User: The target is the Spo0E-like sporulation regulatory protein from Tumebacillus: MDRKKEILQRIVTVHGDRTEQLLDQRIEENRVVLENLRAVGASQNVLTDVEKQYADALHLKEAYYALKDQL

The starting binder is a nanobody: QVQLVESGGGLVQPGGSLRLSCAASGFVLFIPAMGWYRQAPGKQRELVARFAATGGTNYADSVKGRFTISGDNAKNTVYLQMNSLKPEDTAVYYCNALAEDNLDDDGDYDYWGQGTQVTVSS

This is the structural model for those sequences.
């Protein structure tokens, strides 16, 4: 919770009203990368890393909604 | 992990100009700063210019007034406009980014590009 809030505060400081748009962009970028890697049969080590990155992007947006009154 | 790709280097005459670009690719949550360092043969790598995501800039004394750093935070991209180039600017130029790339570890990590050669010679 505290680390997600810290990261979100830094993003809001830079991107302001565009913060949600940036978070959505990060989620979509990771989703596309993950889909492409699955399609070409990438190794499980690579998939695990990208799946973690995708999950982090999703968790950060979830935290954004939970915390946005405090940001 | 984050990868940095530099472009725009080359051979140019004294007094000429070059524009370097660097884009961060791969997963990143936030990039607080990007910049350019350079290394001439037999010398230590030195800061040339740094761009903070908040808009602040910092330059080495040797390039002030000649080089301009700018950035596009939405694209995780930084540019270095190099004007009035001198033979002493000859070096490999490296892009650097300070990045937050995961939710587990505290702190920012430095990432480096492979470098692009700039040669200023008549």
């Amino acid at each position: 919770m505290d680390r997600k809030k810290e990261i979100l505060q830094r993003i809001v400081t830079v991107h302001g009203d565009r913060t949600e748009q940036l978070l959505d962009q990060r989620i979509e970028e990771n989703r596309v990368v993950l889909e492409n890697l699955r399609a070409v049969g990438a190794s499980q080590n690579v998939l695990t890393d990208v799946e973690k990155q995708y999950a982090d992007a999703l968790h950060l947006k979830e935290a954004y909604y939970a915390l946005k009154d405090q940001l | 992990q984050v990868q940095l790709v530099e472009s725009g280097g080359g051979l140019v005459q004294p007094g000429g100009s070059l524009r370097l670009s660097c884009a961060a690719s791969g997963f990143v949550l936030f990039i607080p700063a990007m910049g350019w360092y350079r290394q001439a043969p037999g010398k230590q790598r030195e800061l040339v210019a740094r761009f903070a995501a908040t808009g602040g800039t910092n330059y080495a004394d040797s390039v002030k007034g000649r080089f301009t750093i700018s950035g596009d935070n939405a694209k995780n991209t930084v540019y270095l406009q190099m004007n009035s180039l001198k033979p002493e600017d000859t070096a490999v130029y490296y892009c650097n980014a300070l990045a937050e790339d995961n939710l587990d570890d505290d702190g920012d990590y430095d990432y480096w590009g492979q470098g692009t050669q700039v040669t200023v010679s008549s």

Where do they meet?

Reply: On the target's helices. The nanobody's CDR1 loop lies against target residues including Ile11, Val14, Arg26, Gln53 and Leu60, while its acidic CDR3 faces the target's Arg3, Arg10 and Lys52. Numbering runs sequentially along each chain, without an antibody scheme. All structures and changes in binding here are computed, not measured.

User: Take the best design so far as the template, beginning with this one. What does glycine in place of Thr54, in the binder's CDR2, do?

Reply: Computed binding stays about level, so the template stands. Threonine only grazes the target's Val14, suggesting little to lose, though the mutant has no reliable pose to confirm that.

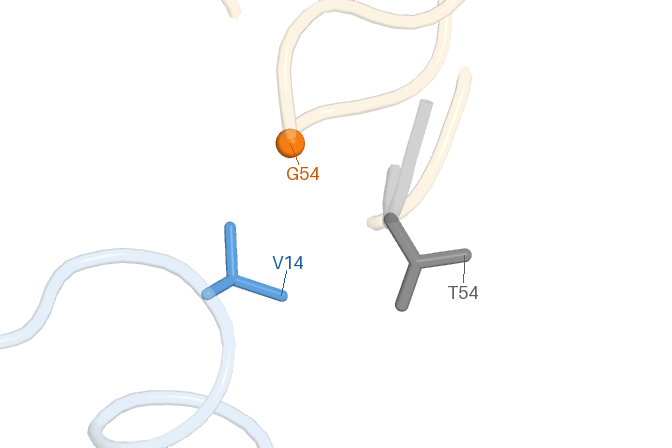
Glycine in place of Thr54 near the target's Val14, with the old side chain gray, the new one orange and target residues blue. In every panel, a dashed line is a polar contact in that particular model; some don't hold up in repeat predictions, and the text doesn't count them.

User: What about tryptophan in place of Leu29 in CDR1, with phenylalanine in place of Leu103 in CDR3?

Reply: This mutant scores below the template and is dropped. Leu29 rests on the target's Leu60, and Leu103 on its Lys4 and Asp56. Aromatic rings may be too bulky there, but the new pose is uncertain and neither swap is isolated.

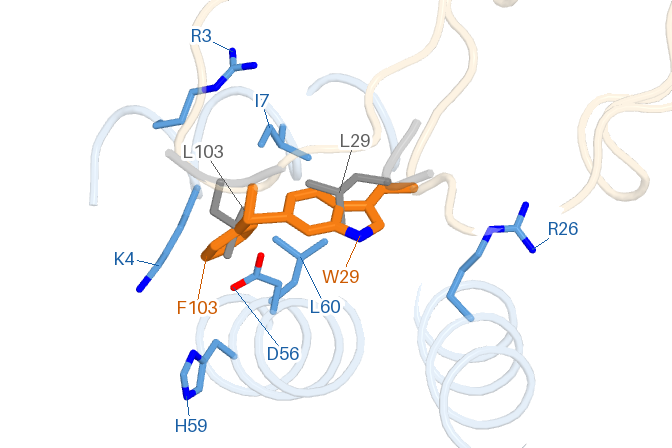
Tryptophan at 29 and phenylalanine at 103, with target residues including Lys4, Asp56 and Leu60.

User: And proline in place of Asn102 with glycine in place of Asp108, both in CDR3?

Reply: The pair is predicted to impair binding and is not kept. Asn102's backbone hydrogen-bonds to the target's Arg3, and Asp108 forms a salt bridge with its Arg10. Proline restricts the backbone and glycine removes the charge; without a dependable pose, either could be responsible.

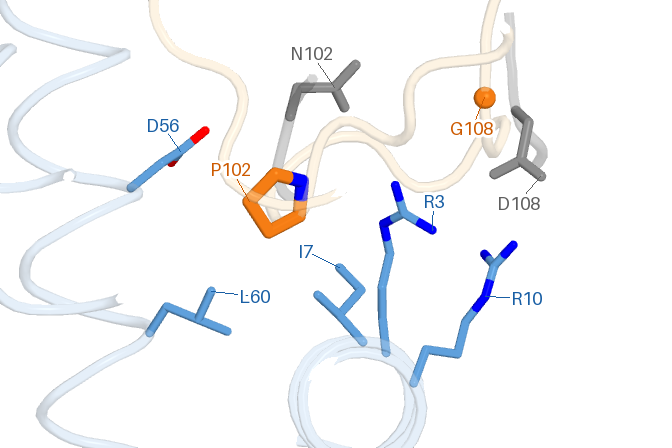
Proline at 102 and glycine at 108, overlaid on the earlier pose near the target's Arg3 and Arg10.

User: In CDR1, how about threonine in place of Phe27 and phenylalanine in place of Val28?

Reply: Computed binding goes up sharply, and this becomes the template. Phe27 only packs against the target's Asn30 and Gln53. Threonine keeps both contacts, adds the target's Val33, and hydrogen-bonds to Gln53 through side chain and backbone. Phe28 retains valine's backbone bond to the target's Arg26 and also lies against that residue, while the binder's Gly26 gains a backbone bond to it. A small hydroxyl plausibly suits the amides, and a ring the arginine, but the credit belongs to the pair.

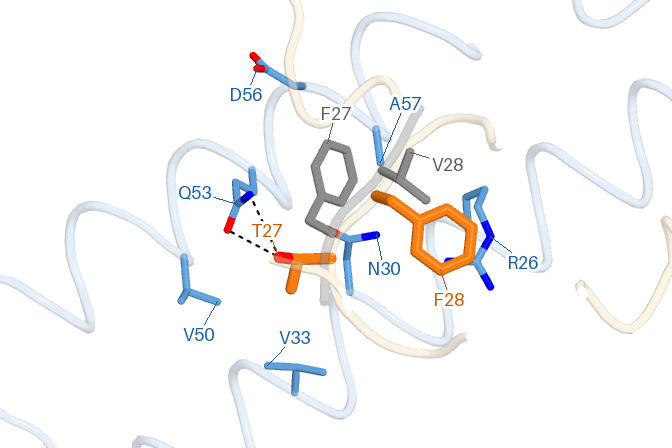
Threonine at 27 and phenylalanine at 28, with the target's Arg26, Asn30, Val33 and Gln53.

User: What does isoleucine in place of Leu103 do?

Reply: It scores about level with the template, which stays. Isoleucine keeps leucine's contacts with the target's Lys4 and Asp56 and adds its Ile7, but binder positions 102 and 103 lose their backbone bonds to the target's Arg3. Gain and loss may cancel.

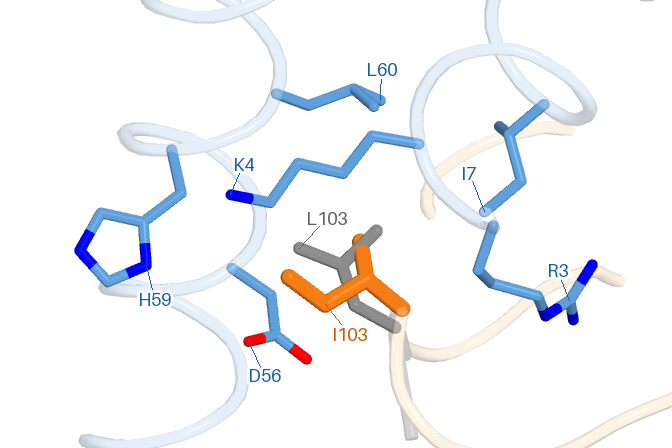
Isoleucine in place of Leu103, with the target's Arg3, Lys4, Ile7 and Asp56.

User: And valine in place of Ala53 in CDR2, with threonine in place of Asp104 in CDR3?

Reply: The mutant scores far below the template and is set aside. The binder's Ala53 touches the target's Val14, where valine might crowd. Asp104 pairs with the target's Lys52, though it sits near the like charge of the target's Asp56. No trustworthy pose emerges, and the two effects cannot be separated.

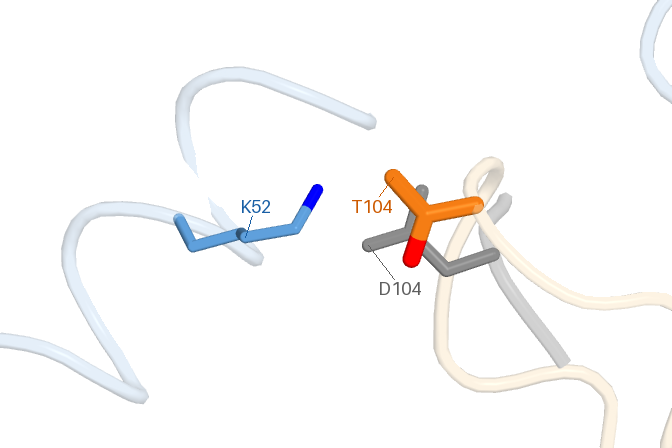
Threonine in place of Asp104 beside the target's Lys52.

User: What about glutamine in place of Gly107, in CDR3?

Reply: Predicted binding is essentially unchanged, as is the template. Both residues merely brush the target's Arg3. Backbone bonds from the binder's Thr27 to the target's Gln53 and from its Leu103 to Arg3 disappear at no apparent cost.

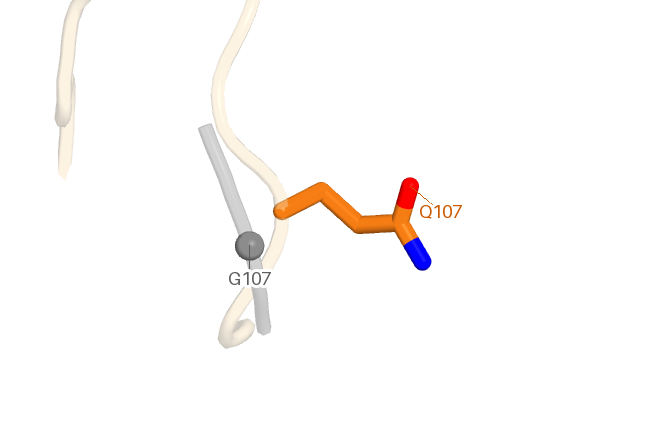
Glutamine in place of Gly107, with no target residue close enough to draw.

User: And glutamine in place of Gly26, in CDR1?

Reply: Computed binding goes down steeply, so glycine stays. Its backbone bonds to the target's Arg26 and Glu29 give way to a glutamine bond to the target's Gln53. The binder's Ala74 picks up Arg26, but its Thr27 loses the packing on the target's Asn30 and Val33 and the backbone bond to Gln53. A side chain here seems to unseat the loop.

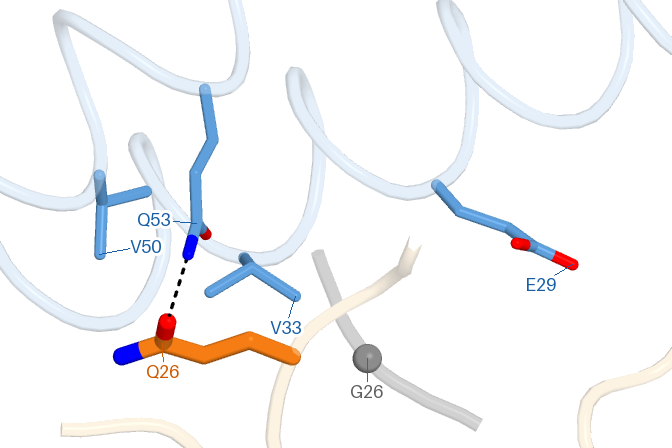
Glutamine in place of Gly26, with the target's Glu29, Val33, Val50 and Gln53.

User: How does leucine in place of Pro32, also in CDR1, fare?

Reply: It is predicted to impair binding, so proline remains. Both lie against the target's Arg10, and the binder's Asp105 loses a backbone bond to the target's Arg3. Proline's rigidity may help shape the loop, but the contacts explain little.

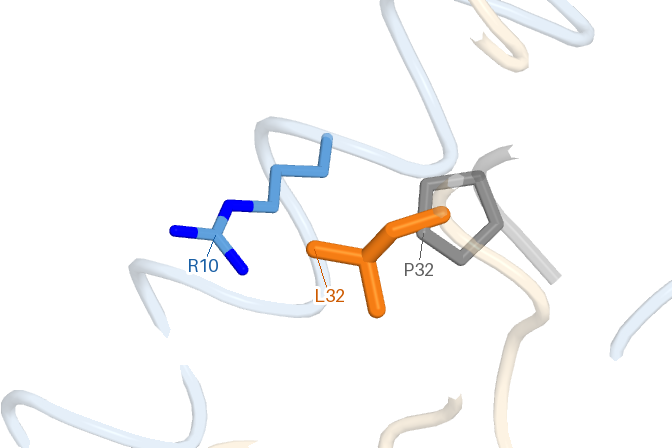
Leucine in place of Pro32 beside the target's Arg10.

User: What about aspartate in place of Leu29 with leucine in place of Asn102?

Reply: This scores far below the template and is discarded. Leu29 sits on the target's Ala57 and Leu60, a nonpolar patch where a charge should be unwelcome. Yet Asn102, with its backbone bond to the target's Arg3, changes too, and the pose is too uncertain to assign blame.

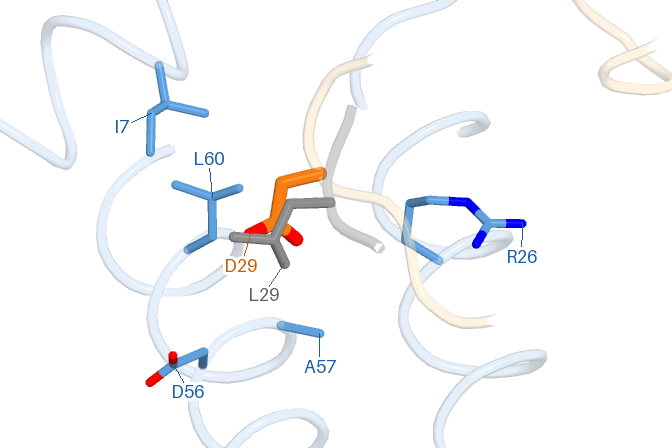
Aspartate in place of Leu29, overlaid on the earlier pose near the target's Ala57 and Leu60.

User: And isoleucine in place of Leu29 with phenylalanine in place of Leu103?

Reply: Computed binding goes down a long way, and both leucines stay. No reliable pose shows what becomes of their packing on the target's Ala57, Leu60, Lys4 and Asp56. Phenylalanine at 103 now appears in two lower-scoring mutants, making it suspect, but each also replaces Leu29.

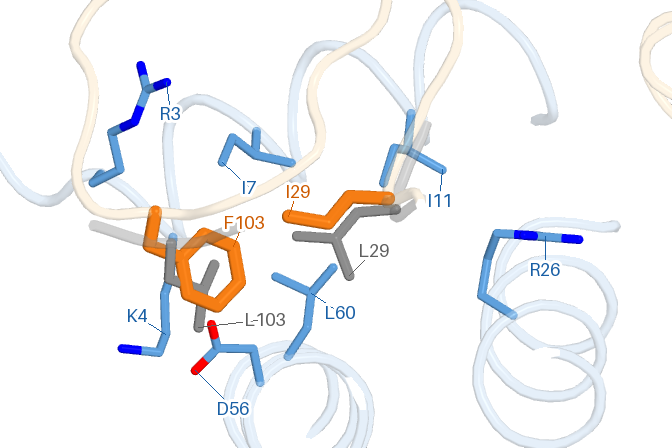
Isoleucine at 29 and phenylalanine at 103, with target residues including Lys4, Asp56 and Leu60.

User: What does glutamine in place of Asp104 do?

Reply: It makes little difference to predicted binding and is not adopted. The salt bridge with the target's Lys52 goes, but likely repulsion from its Asp56 becomes a hydrogen bond, and the binder's Asp101 gains a backbone bond to the target's Gln53. The charge at 104 therefore looks dispensable.

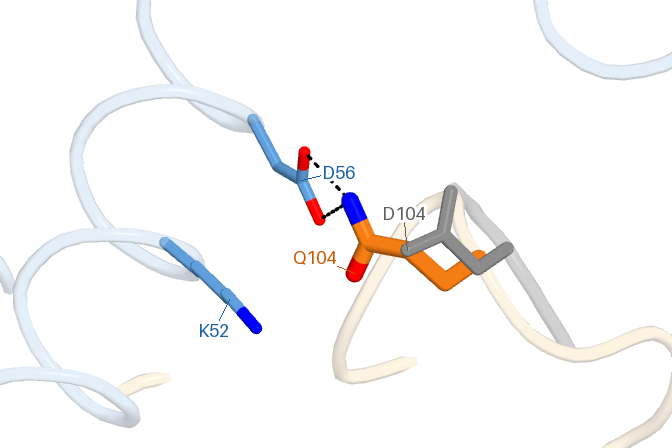
Glutamine in place of Asp104, with the target's Lys52 and Asp56.

User: And tyrosine in place of Phe30, in CDR1?

Reply: This is predicted to improve binding, and it becomes the template. Phenylalanine lies on the target's Arg10, Ile11 and Val14. Tyrosine keeps Ile11, trades the others for His15 and Leu22, and hydrogen-bonds to His15. The likely benefit is a ring that covers nonpolar surface while its hydroxyl finds a partner. Elsewhere, the binder's Phe28, Glu100 and Asp101 gain contacts with the target's Asn30, Ile7 and Gln53 respectively, while Pro32 leaves the target's Arg10, and Glu100 and Asp105 lose their bonds to its Arg3.

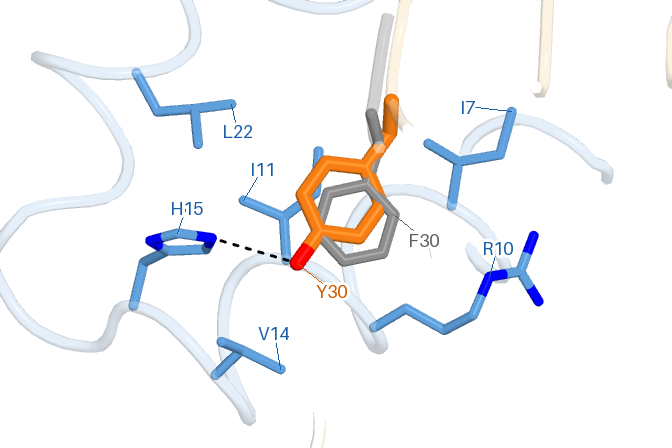
Tyrosine in place of Phe30, with target residues including Ile11, His15 and Leu22.

User: What about histidine in place of Gly107?

Reply: The mutant scores far below the template, so glycine stays. Where glycine hardly reaches the target's Arg3, histidine makes a backbone bond to it, and the binder's Glu100 and Asp108 gain contacts with the target's Arg10. These gains do not explain the drop, and since glutamine is tolerated on the previous template, glycine is not clearly essential.

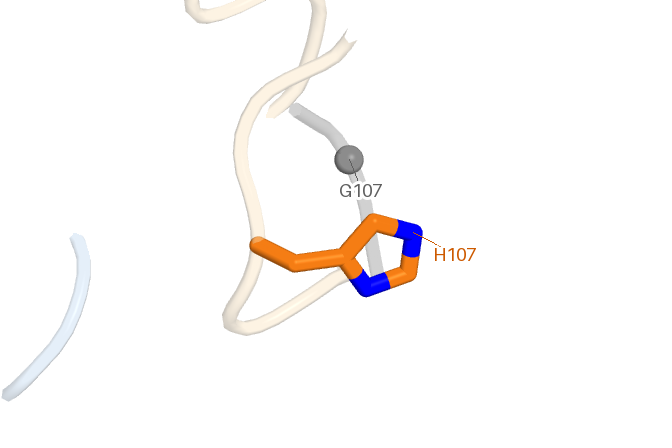
Histidine in place of Gly107, with the old binder overlaid on the new pose and no target residue near enough to draw.

User: And tryptophan in place of Asp101, in CDR3?

Reply: It is predicted to impair binding severely and is dropped. Tryptophan keeps aspartate's backbone bond to the target's Gln53 and packs against that residue, but the binder's Thr27 loses both bonds to Gln53, and its Asp104 loses one to the target's Arg3. The large ring may compete with Thr27 for the same glutamine.

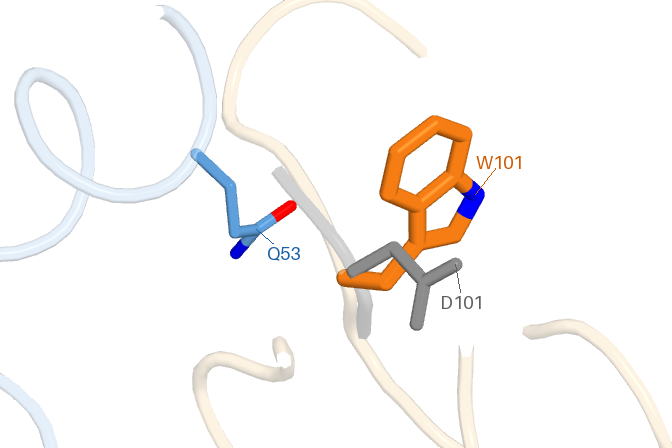
Tryptophan in place of Asp101 beside the target's Gln53.

User: How about phenylalanine in place of Gly26?

Reply: Computed binding goes down heavily, leaving the template unchanged. The pose is too doubtful to tell whether glycine's backbone bond to the target's Arg26 survives. Taken with the glutamine mutant, this suggests the position needs glycine's small size or backbone freedom.

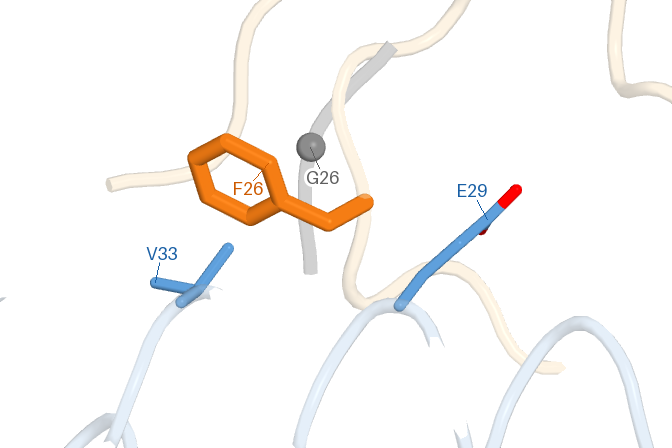
Phenylalanine in place of Gly26, with the target's Glu29 and Val33.

User: And leucine in place of Asn102, on its own?

Reply: It scores far below the template and is not kept. Asparagine's contact with the target's Arg3 is through the backbone, and the mutant has no dependable pose, so the cause is unclear; asparagine may support the loop's shape. This swap alone could account for the earlier drop alongside aspartate at 29.

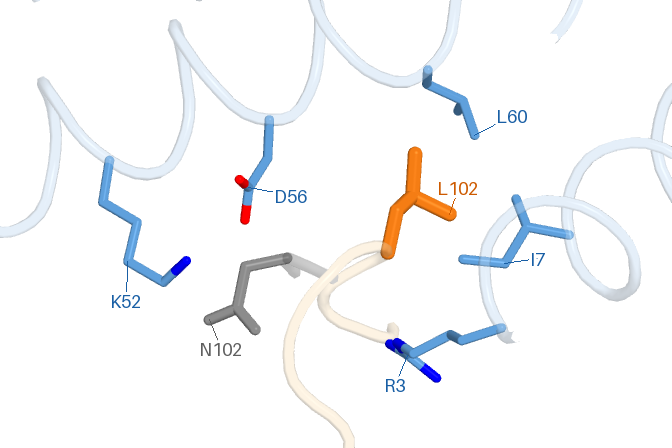
Leucine in place of Asn102, overlaid on the earlier pose near the target's Arg3 and Asp56.

User: What about glycine in place of Tyr30 with proline in place of Asp104?

Reply: Together they are predicted to impair binding greatly, so neither carries forward. Glycine removes the ring that meets the target's Ile11, His15 and Leu22. Proline removes the charge facing the target's Lys52 and may disturb the backbone bond to its Arg3. Either could matter, and the new pose is unreliable.

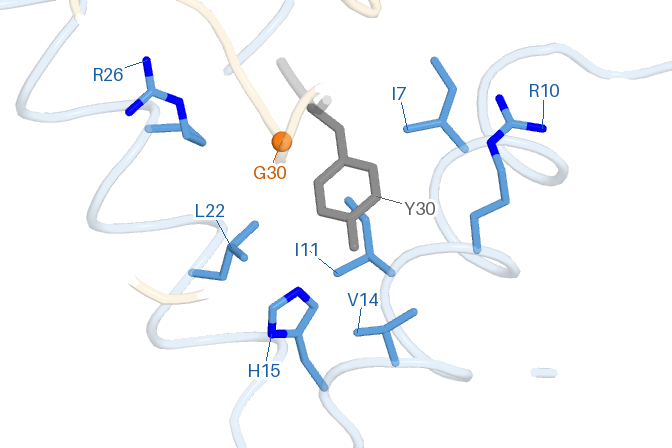
Glycine in place of Tyr30, overlaid on the earlier pose near the target's Ile11, His15 and Leu22.

User: And methionine in place of Thr27 with histidine in place of Phe28?

Reply: Computed binding goes down markedly, and the template holds. Methionine extends the packing to the target's Val50 and Tyr54 but loses both of threonine's bonds to its Gln53. Histidine stays against the target's Arg26 and adds a hydrogen bond there, yet loses the backbone bond to its Asn30. The binder's Gly26 also lets go of Arg26, among other shifts. Broader packing seems not to repay the lost bonds, though neither swap is isolated.

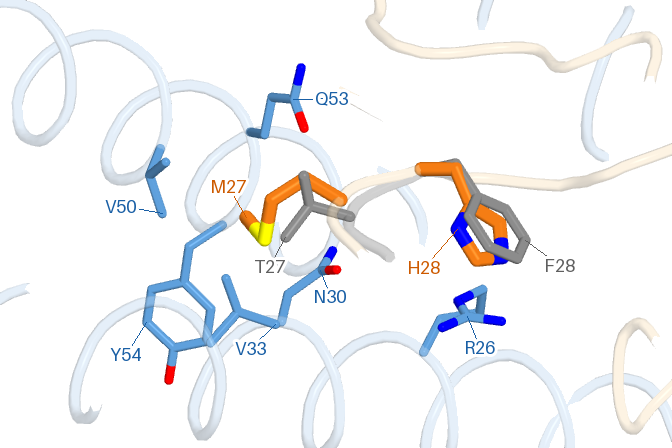
Methionine at 27 and histidine at 28, with the target's Arg26, Asn30, Val50, Gln53 and Tyr54.

User: Which design comes out best overall?

Reply: The one carrying Thr27, Phe28 and Tyr30. It scores far above the starting nanobody, with moderate confidence in the predicted interface.

Its sequence is: QVQLVESGGGLVQPGGSLRLSCAASGTFLYIPAMGWYRQAPGKQRELVARFAATGGTNYADSVKGRFTISGDNAKNTVYLQMNSLKPEDTAVYYCNALAEDNLDDDGDYDYWGQGTQVTVSS

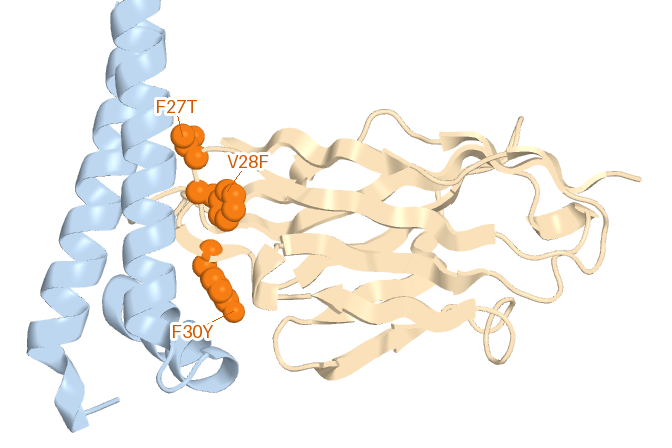
The final complex, with the target pale blue, the binder pale orange and side chains that differ from the start as orange spheres.

User: So what does this target want from a binder?

Reply: The predictions favor a closely fitted CDR1. That means glycine at 26 beside the target's Arg26, and a small hydroxyl at 27 for its Gln53 paired with phenylalanine at 28 against Arg26. Tyrosine at 30 suits the target's Ile11, Leu22 and His15, and proline is preferred to leucine at 32. Leucine at 29 covers the target's Ala57 and Leu60, though it is never swapped alone.

In CDR3, they favor keeping Asp101 and Asn102, with leucine or isoleucine at 103 against the target's Lys4 and Asp56. The binder's Glu100 and Asp108 complement the target's Arg10 and Arg3, while 104 accepts aspartate or glutamine.

They disfavor large side chains at 26, tryptophan at 101, leucine at 102, histidine at 107 and, less certainly, phenylalanine at 103. Extra contacts are a poor guide when they come at the expense of the hydrogen bonds that seat CDR1.